The target is a NodB homology domain-containing protein from Halobacteria.

Target sequence: MASATVCVSYHFDAVSTWLWAFDAWDMPTRHSRGVYGADVGTPRLLDLHDEHDLPSTWCIPGHTIESFPAACEAIADAGHGIQHHGWTHRGPSSYESREAERADIERGIESIVALTGERPTGYASPAWDFSEHTLDILLELGFEWDSSVMAADFTPHYLRRGWRAPADAPYERGEPTDIVELPPSWERDDFPPFTYTWAGPHRMGYTDEEMIFRKWRDQFDWMCEHVDGGVYVLTLHPQVIGQAHRIGRLEELLEHMYSRDGVEFERMATVAKRFREQNPPEAQ

Starting minibinder sequence: MDIEEAKEVLEEIKELAEEAEEMAEDPDADLEEAKELLEEILEKAKKLLRYLIKSKPDSPEALEIIAQARSIFRKIKFKYNQVKAEIARREQ

Backbone model:
Amino acid sequence: MASATVCVSYHFDAVSTWLWAFDAWDMPTRHSRGVYGADVGTPRLLDLHDEHDLPSTWCIPGHTIESFPAACEAIADAGHGIQHHGWTHRGPSSYESREAERADIERGIESIVALTGERPTGYASPAWDFSEHTLDILLELGFEWDSSVMAADFTPHYLRRGWRAPADAPYERGEPTDIVELPPSWERDDFPPFTYTWAGPHRMGYTDEEMIFRKWRDQFDWMCEHVDGGVYVLTLHPQVIGQAHRIGRLEELLEHMYSRDGVEFERMATVAKRFREQNPPEAQ
Amino acid sequence: MDIEEAKEVLEEIKELAEEAEEMAEDPDADLEEAKELLEEILEKAKKLLRYLIKSKPDSPEALEIIAQARSIFRKIKFKYNQVKAEIARREQ
């Protein structure tokens, strides 16, 4: 058994995030940032992972699959995992009803099945948001794992249902389900520090790369020293990390990680399956 | 693999890469045979790179072998993609 596992999770939003998260429907130069992710960032990342023989997981909106089929086919052909990131890139809380949210998720499943021939097993929510219905929908649709909830840093666990947050009583955490959580973190995400927008609510993106990559490396090193069997989820966006001044720094980080004894890189679906086999829900 | 074995593997890769270059310049060359040779080079270079990087090398000699293997891998990958595209074009 590896003493630590790294899961590189690519959120391949392409144009979808500019449409639904940034309301940039009539702004083709904004769209071009997503096109860059498909046409430039993705090939660079596929070459990087091939050069080092490192598996990864790609969480892809159905909109991206249908808009950039050649890029998505290349990802699948390279043997990387392809998993669910909605069909649109709407936050789950933004849907008018449970039925509308479910229909979007079902549409995303159809896009993935058309691409790979297999249903996705995992979900990463757009904006890492859940509605009050999302978990029930995931259970009903047979999802096996999720990577949207940040209640732990390096420890897989079973996702909980039935939380309550009454204003005049203690928080209630709910009860475990059969869905494995592989926790992501904003602290291990390239979008907040590196994505610049001219206007609107998200105006960051000129953070020093050395500072951010050092933070990610420090978190990895700490995990390896203090957490037995830790799982490190790194969330990256091809249109962000694939930039010329970042791709080499990513290579250095990945080399640092896999050069450490007992560290493996693996697809998230494989990690979730192993966790379930070692920790059956019935025995919890 | 010690450093001497790594040098031998690198020289083998270089020899195969020279053969691939000669084949690319031959208009009568079998594209499937070229593809197979390129695949062999890529696999050997990947294994050498991964092995050396995992050994955490700090000697100038080991770092130079890594640099050369990386350079060869990238050049051969570019050629491999070109050959694959040409094969696909001829099958249309």

All structures and outcomes described here are computed, and none rests on a binding measurement.

The first variant changes K to H at position 56, in a loop of the binder, where the lysine rests against the target's S259. The edit is flagged for a predicted loss of affinity relative to the starting design. The variant cannot be placed reliably on the target, so its contacts are unknown. Histidine is shorter than lysine and mostly uncharged, which may suit it less well to a target loop that includes the acidic D261.

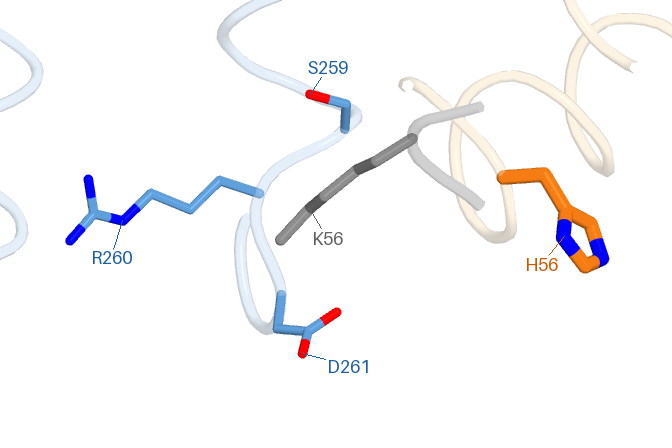
K to H at binder position 56, with the old side chain in gray, the new one in orange, and target residues S259, R260 and D261 in blue. Here and below, any dashes link polar atoms that lie close in one sampled model; the discussion ignores those that don't recur across predictions.

Again from the starting design, a variant changes F to S at position 73, in binder helix 3. The phenylalanine ring lies against the target's D50 and E51. The predicted outcome for engagement of the target is a loss, and the edit is dropped. No dependable bound arrangement emerges. A small polar serine probably cannot cover the stretch of target helix that the ring covers.

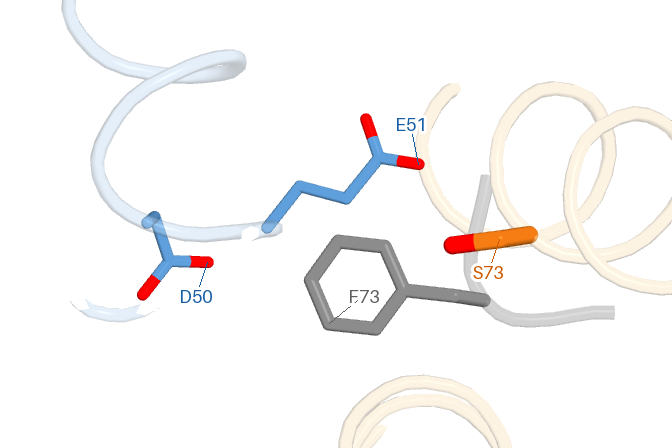
F to S at binder position 73, with target residues D50 and E51.

Another variant changes K to V at position 56, replacing the loop lysine that touches the target's S259. With this edit, modelled binding weakens, and the starting design remains the best so far. How the variant would sit on the target is uncertain. Valine, like histidine, gives up both length and a steady positive charge, so either property could be what the position needs.

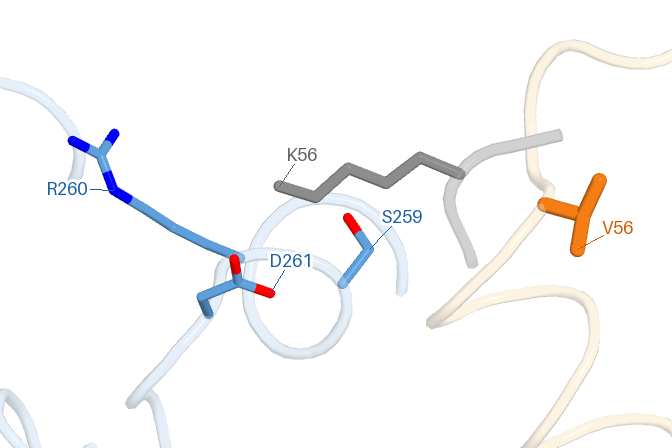
K to V at binder position 56, laid onto the earlier design's pose, with target residues S259, R260 and D261.

The next edit is R to K at position 70, in binder helix 3, where the arginine forms salt bridges with the target's E51, E251 and E255. The variant ranks as a large predicted improvement on the starting design and becomes the best design so far. K70 keeps the bridges to E251 and E255 and lacks the one to E51. These contacts alone do not explain the gain, although lysine's compact charged tip may fit between the glutamates more easily than arginine's broad one.

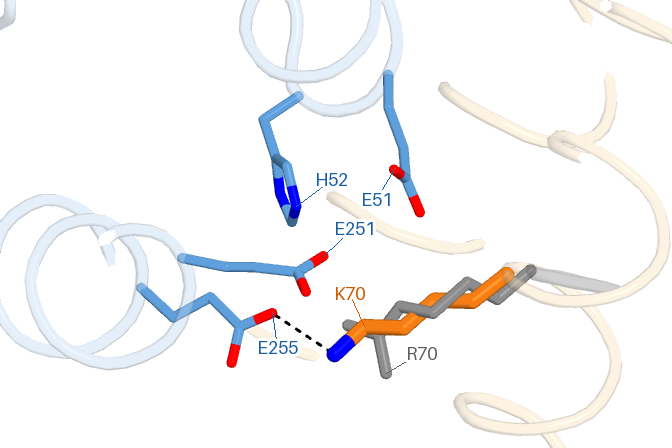
R to K at binder position 70, with target residues E51, H52, E251 and E255.

With K70 carried forward, a variant changes K to R at position 56, the loop residue in contact with the target's S259. For this edit, binding is expected to hold about level, and the binder keeps K56. The arginine leans on S259 just as the lysine does. Set beside histidine and valine, this suggests that the loop needs a long, positively charged side chain and tolerates either kind.

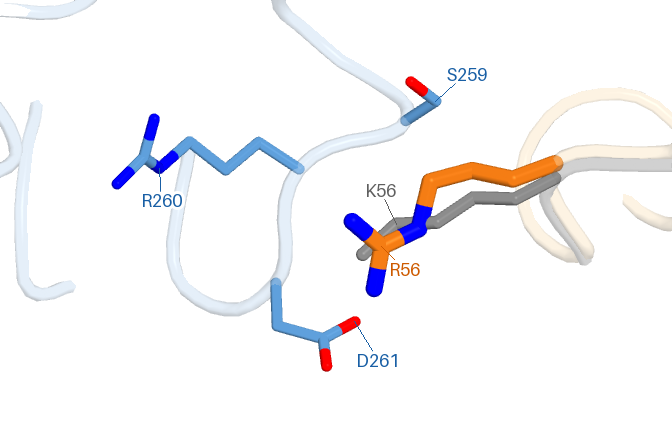
K to R at binder position 56, with target residues S259, R260 and D261.

The following variant changes K to I at position 70, where the lysine pairs with the target's E251 and E255. The prediction flags a large loss of affinity against the best design so far. No trustworthy complex is obtained, and the edit is discarded. Isoleucine is branched and nonpolar, and it would presumably leave both glutamates without their partner at this position.

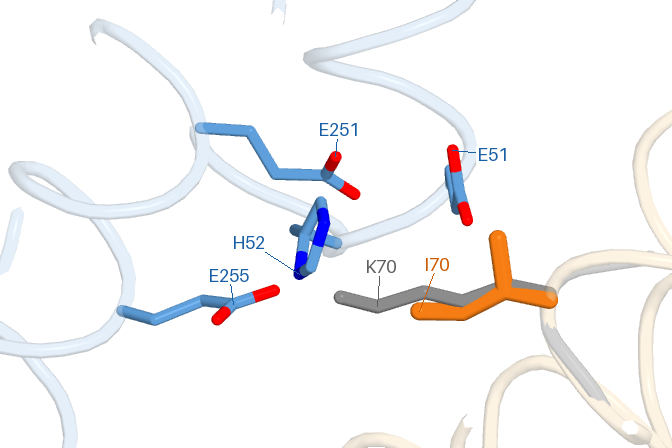
K to I at binder position 70, laid onto the earlier design's pose, with target residues E51, H52, E251 and E255.

A further variant changes K to Y at position 70, replacing the same lysine that bridges to the target's E251 and E255. The computed outcome is a large loss of engagement, so K70 stays. The variant's placement on the target is unresolved. Tyrosine can donate a hydrogen bond, but a neutral hydroxyl on a rigid ring is probably a poor substitute for a charge on a flexible chain.

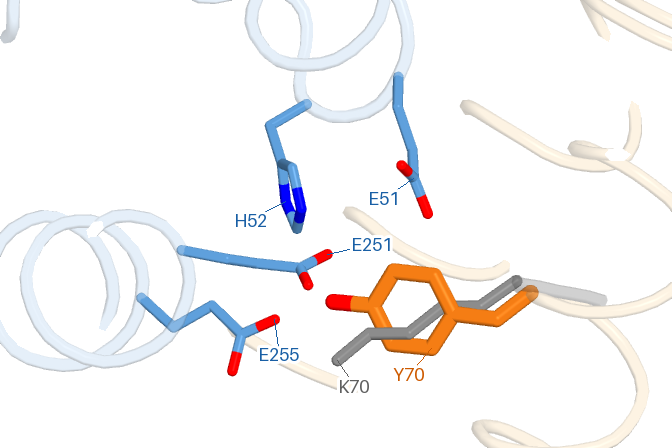
K to Y at binder position 70, laid onto the earlier design's pose, with target residues E51, H52, E251 and E255.

In binder helix 2, the next edit is R to I at position 50. In the best design so far, this arginine hydrogen-bonds to the backbone of the target's H52 and lies against that residue and the target's D53. With this edit, predicted binding improves, and I50 is carried forward alongside K70. The isoleucine still touches H52, while the hydrogen bond and the D53 contact are gone. Lost contacts do not account for a gain, but a compact nonpolar side chain may settle against the histidine at less cost than a long, mobile, well-hydrated one.

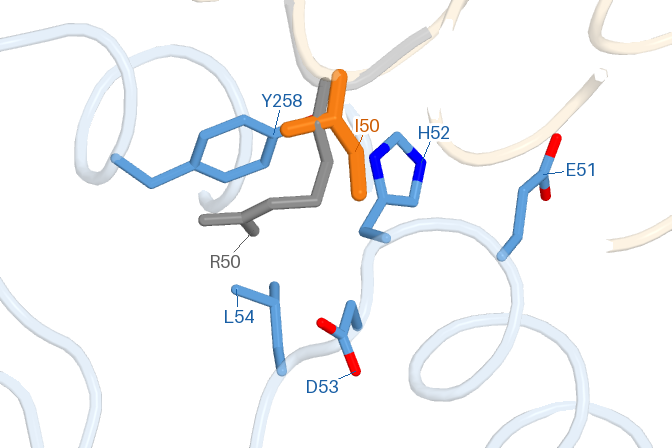
R to I at binder position 50, with target residues E51, H52, D53, L54 and Y258.

On the design carrying I50 and K70, a variant changes F to K at position 73, whose ring covers the target's D50 and E51. It ranks as a large predicted regression from the best design so far, and F73 is retained. K73 touches the target's E51 and forms a salt bridge with it, but no longer meets D50. Elsewhere, binder K46 stops resting on target D50, and instead touches target E51 and bridges to target D53. Binder K77 gains a bridge to target D47, while binder L49 loses contact with target E51 and H52. The added charge pairs apparently do not make up for the close packing lost at positions 73 and 49, even on so acidic a surface.

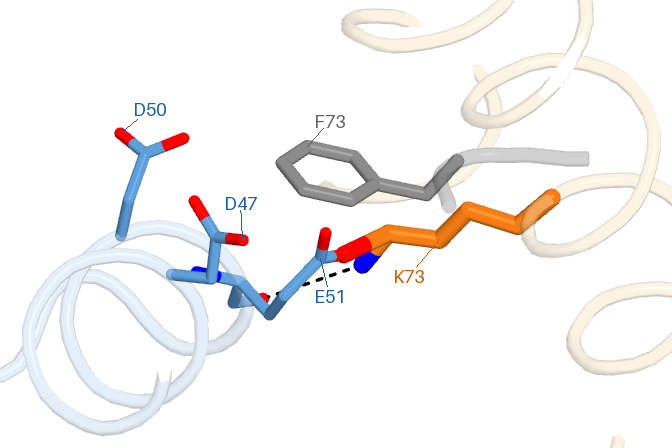
F to K at binder position 73, with target residues D47, D50 and E51.

The next variant changes K to R at position 70, restoring the starting residue with I50 now present. The lysine it replaces pairs with the target's E251 and E255. For this edit, binding is expected to fall, and the lysine is kept. R70 bridges to the same glutamates, so the contacts do not explain the difference. Lysine is favored with either residue tried at binder position 50, which suggests that the shape of the charged group matters here.

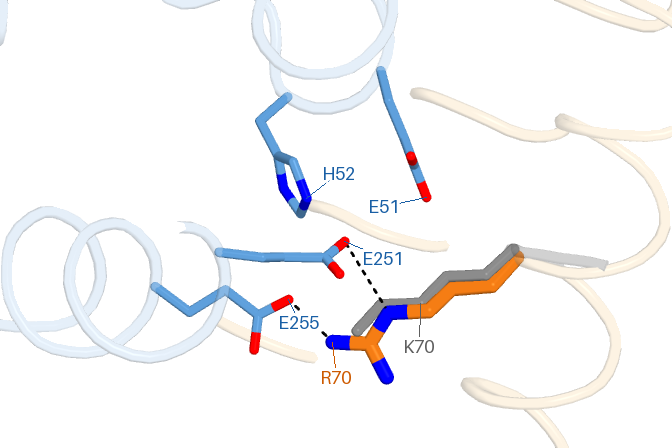
K to R at binder position 70, with target residues E51, H52, E251 and E255.

The edit K to Y at position 70 is then made in the design containing I50, where the lysine still bridges to the target's E251 and E255. It is flagged for a large predicted drop in affinity and is set aside. As before, the tyrosine variant has no well-defined bound position. The edit in helix 2 does not appear to make the charge at position 70 dispensable.

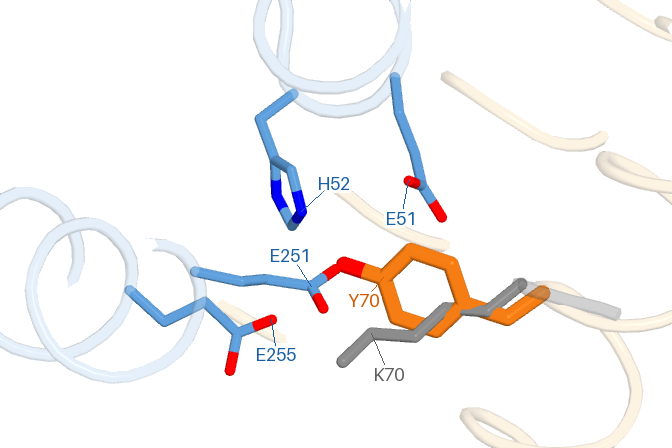
K to Y at binder position 70, overlaid on the earlier design's pose, with target residues E51, H52, E251 and E255.

Another variant changes K to H at position 70, exchanging the partner of the target's E251 and E255. The modelled outcome is a large loss of engagement, and the best design so far is unchanged. The complex is too uncertain for contacts to be assigned. Although often grouped with the basic residues, histidine is mostly neutral near physiological pH, and it may also be too short to reach both carboxylates.

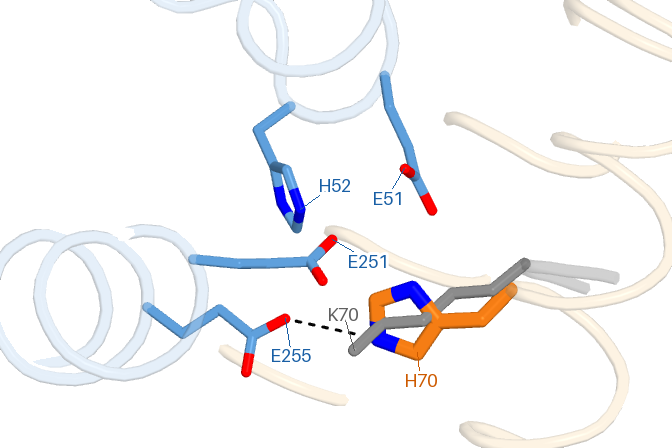
K to H at binder position 70, with target residues E51, H52, E251 and E255.

Back in binder helix 2, a variant changes I to R at position 53, where the isoleucine sits against the target's E255 and Y258. With this edit, predicted binding weakens sharply, so I53 stays. No reliable docking arrangement is found. Arginine could in principle pair with E255, but it probably disrupts a snug nonpolar contact with the tyrosine ring. It might also crowd binder K70, which already engages that glutamate.

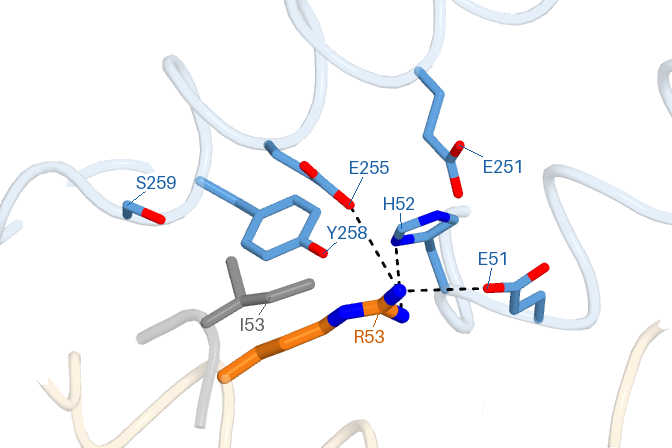
I to R at binder position 53, with target residues including E251, E255, Y258 and S259.

The next edit is K to L at position 70, the site of the salt bridges to the target's E251 and E255. In predicted binding, the variant ranks far below the best design so far, and it is not kept. Its position on the target cannot be established. Leucine is well suited to helices yet fares much as isoleucine does, which points to the missing charge more than to any strain on the binder helix.

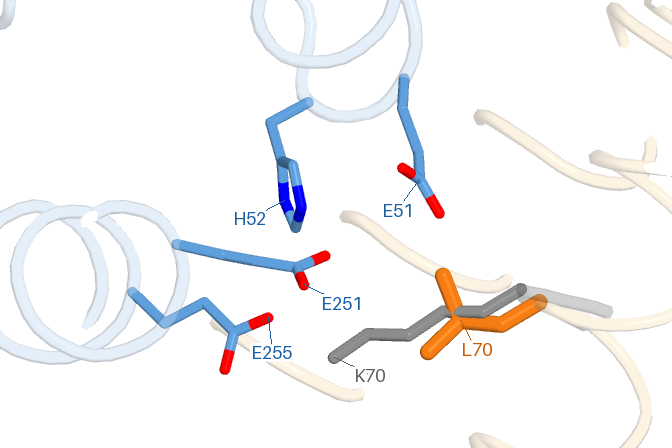
K to L at binder position 70, laid onto the earlier design's pose, with target residues E51, H52, E251 and E255.

A further variant changes F to W at position 73, where the phenylalanine lies across the target's D50 and E51. For this edit, binding is expected to rise, and W73 joins I50 and K70 in the best design so far. The tryptophan keeps both contacts and extends to the target's D47, while binder K46 no longer packs against target D50. The larger ring system probably covers more of the target helix, consistent with the losses predicted when serine or lysine replaces the ring.

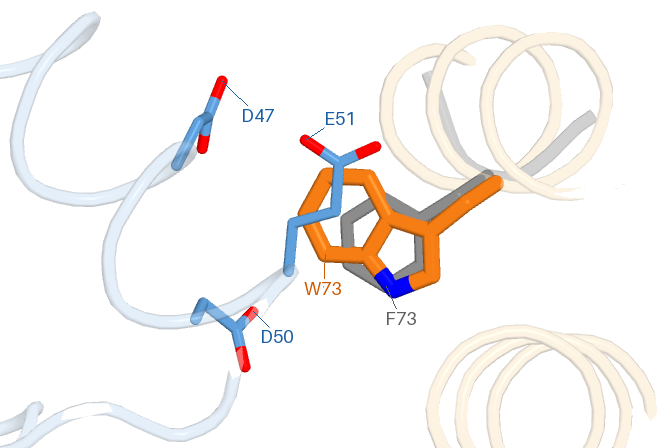
F to W at binder position 73, with target residues D47, D50 and E51.

The best design overall carries R to I at position 50, R to K at position 70 and F to W at position 73. Its predicted binding is far better than that of the starting design, and its interface is modelled with confidence.

Final minibinder sequence: MDIEEAKEVLEEIKELAEEAEEMAEDPDADLEEAKELLEEILEKAKKLLIYLIKSKPDSPEALEIIAQAKSIWRKIKFKYNQVKAEIARREQ

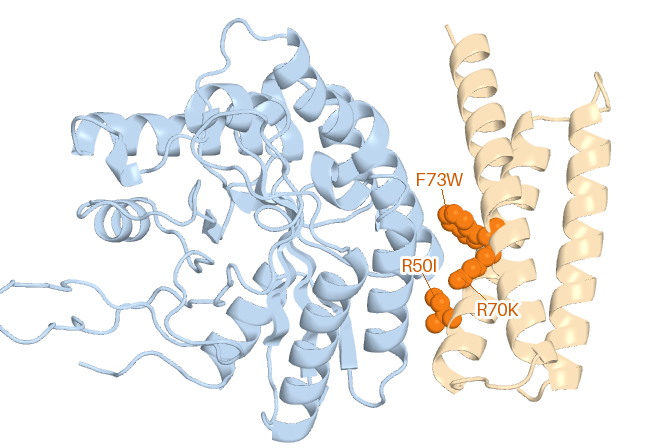
The whole final complex, with the target in pale blue, the binder in pale orange, and the side chains that differ from the start as orange spheres.

The predictions favor a binder that meets this acidic site with well-placed positive charges and close nonpolar packing. In binder helix 3, they favor lysine at position 70, paired with the target's E251 and E255, and a large aromatic residue at position 73, where tryptophan spans the target's D47, D50 and E51. In helix 2, they favor isoleucine at position 50, against the target's H52, and at position 53, against the target's E255 and Y258. Loop position 56 accepts lysine or arginine, and in the final model its lysine hydrogen-bonds to the backbone of target S259 and bridges to target D261.

Other binder residues complete the modelled interface, though no variant tests them. K46 and K77 form salt bridges with the target's D50, and R74 with the target's E51 and E251. L49 rests on the target's E51 and H52, and K54 on the target's Y258.

The predictions disfavor uncharged or mostly neutral residues at binder positions 56 and 70, arginine in place of lysine at position 70, and a small polar residue at position 73. They also argue against adding positive charge simply because the target is acidic: at binder positions 53 and 73, replacing a packing side chain with a basic one carries a large predicted cost.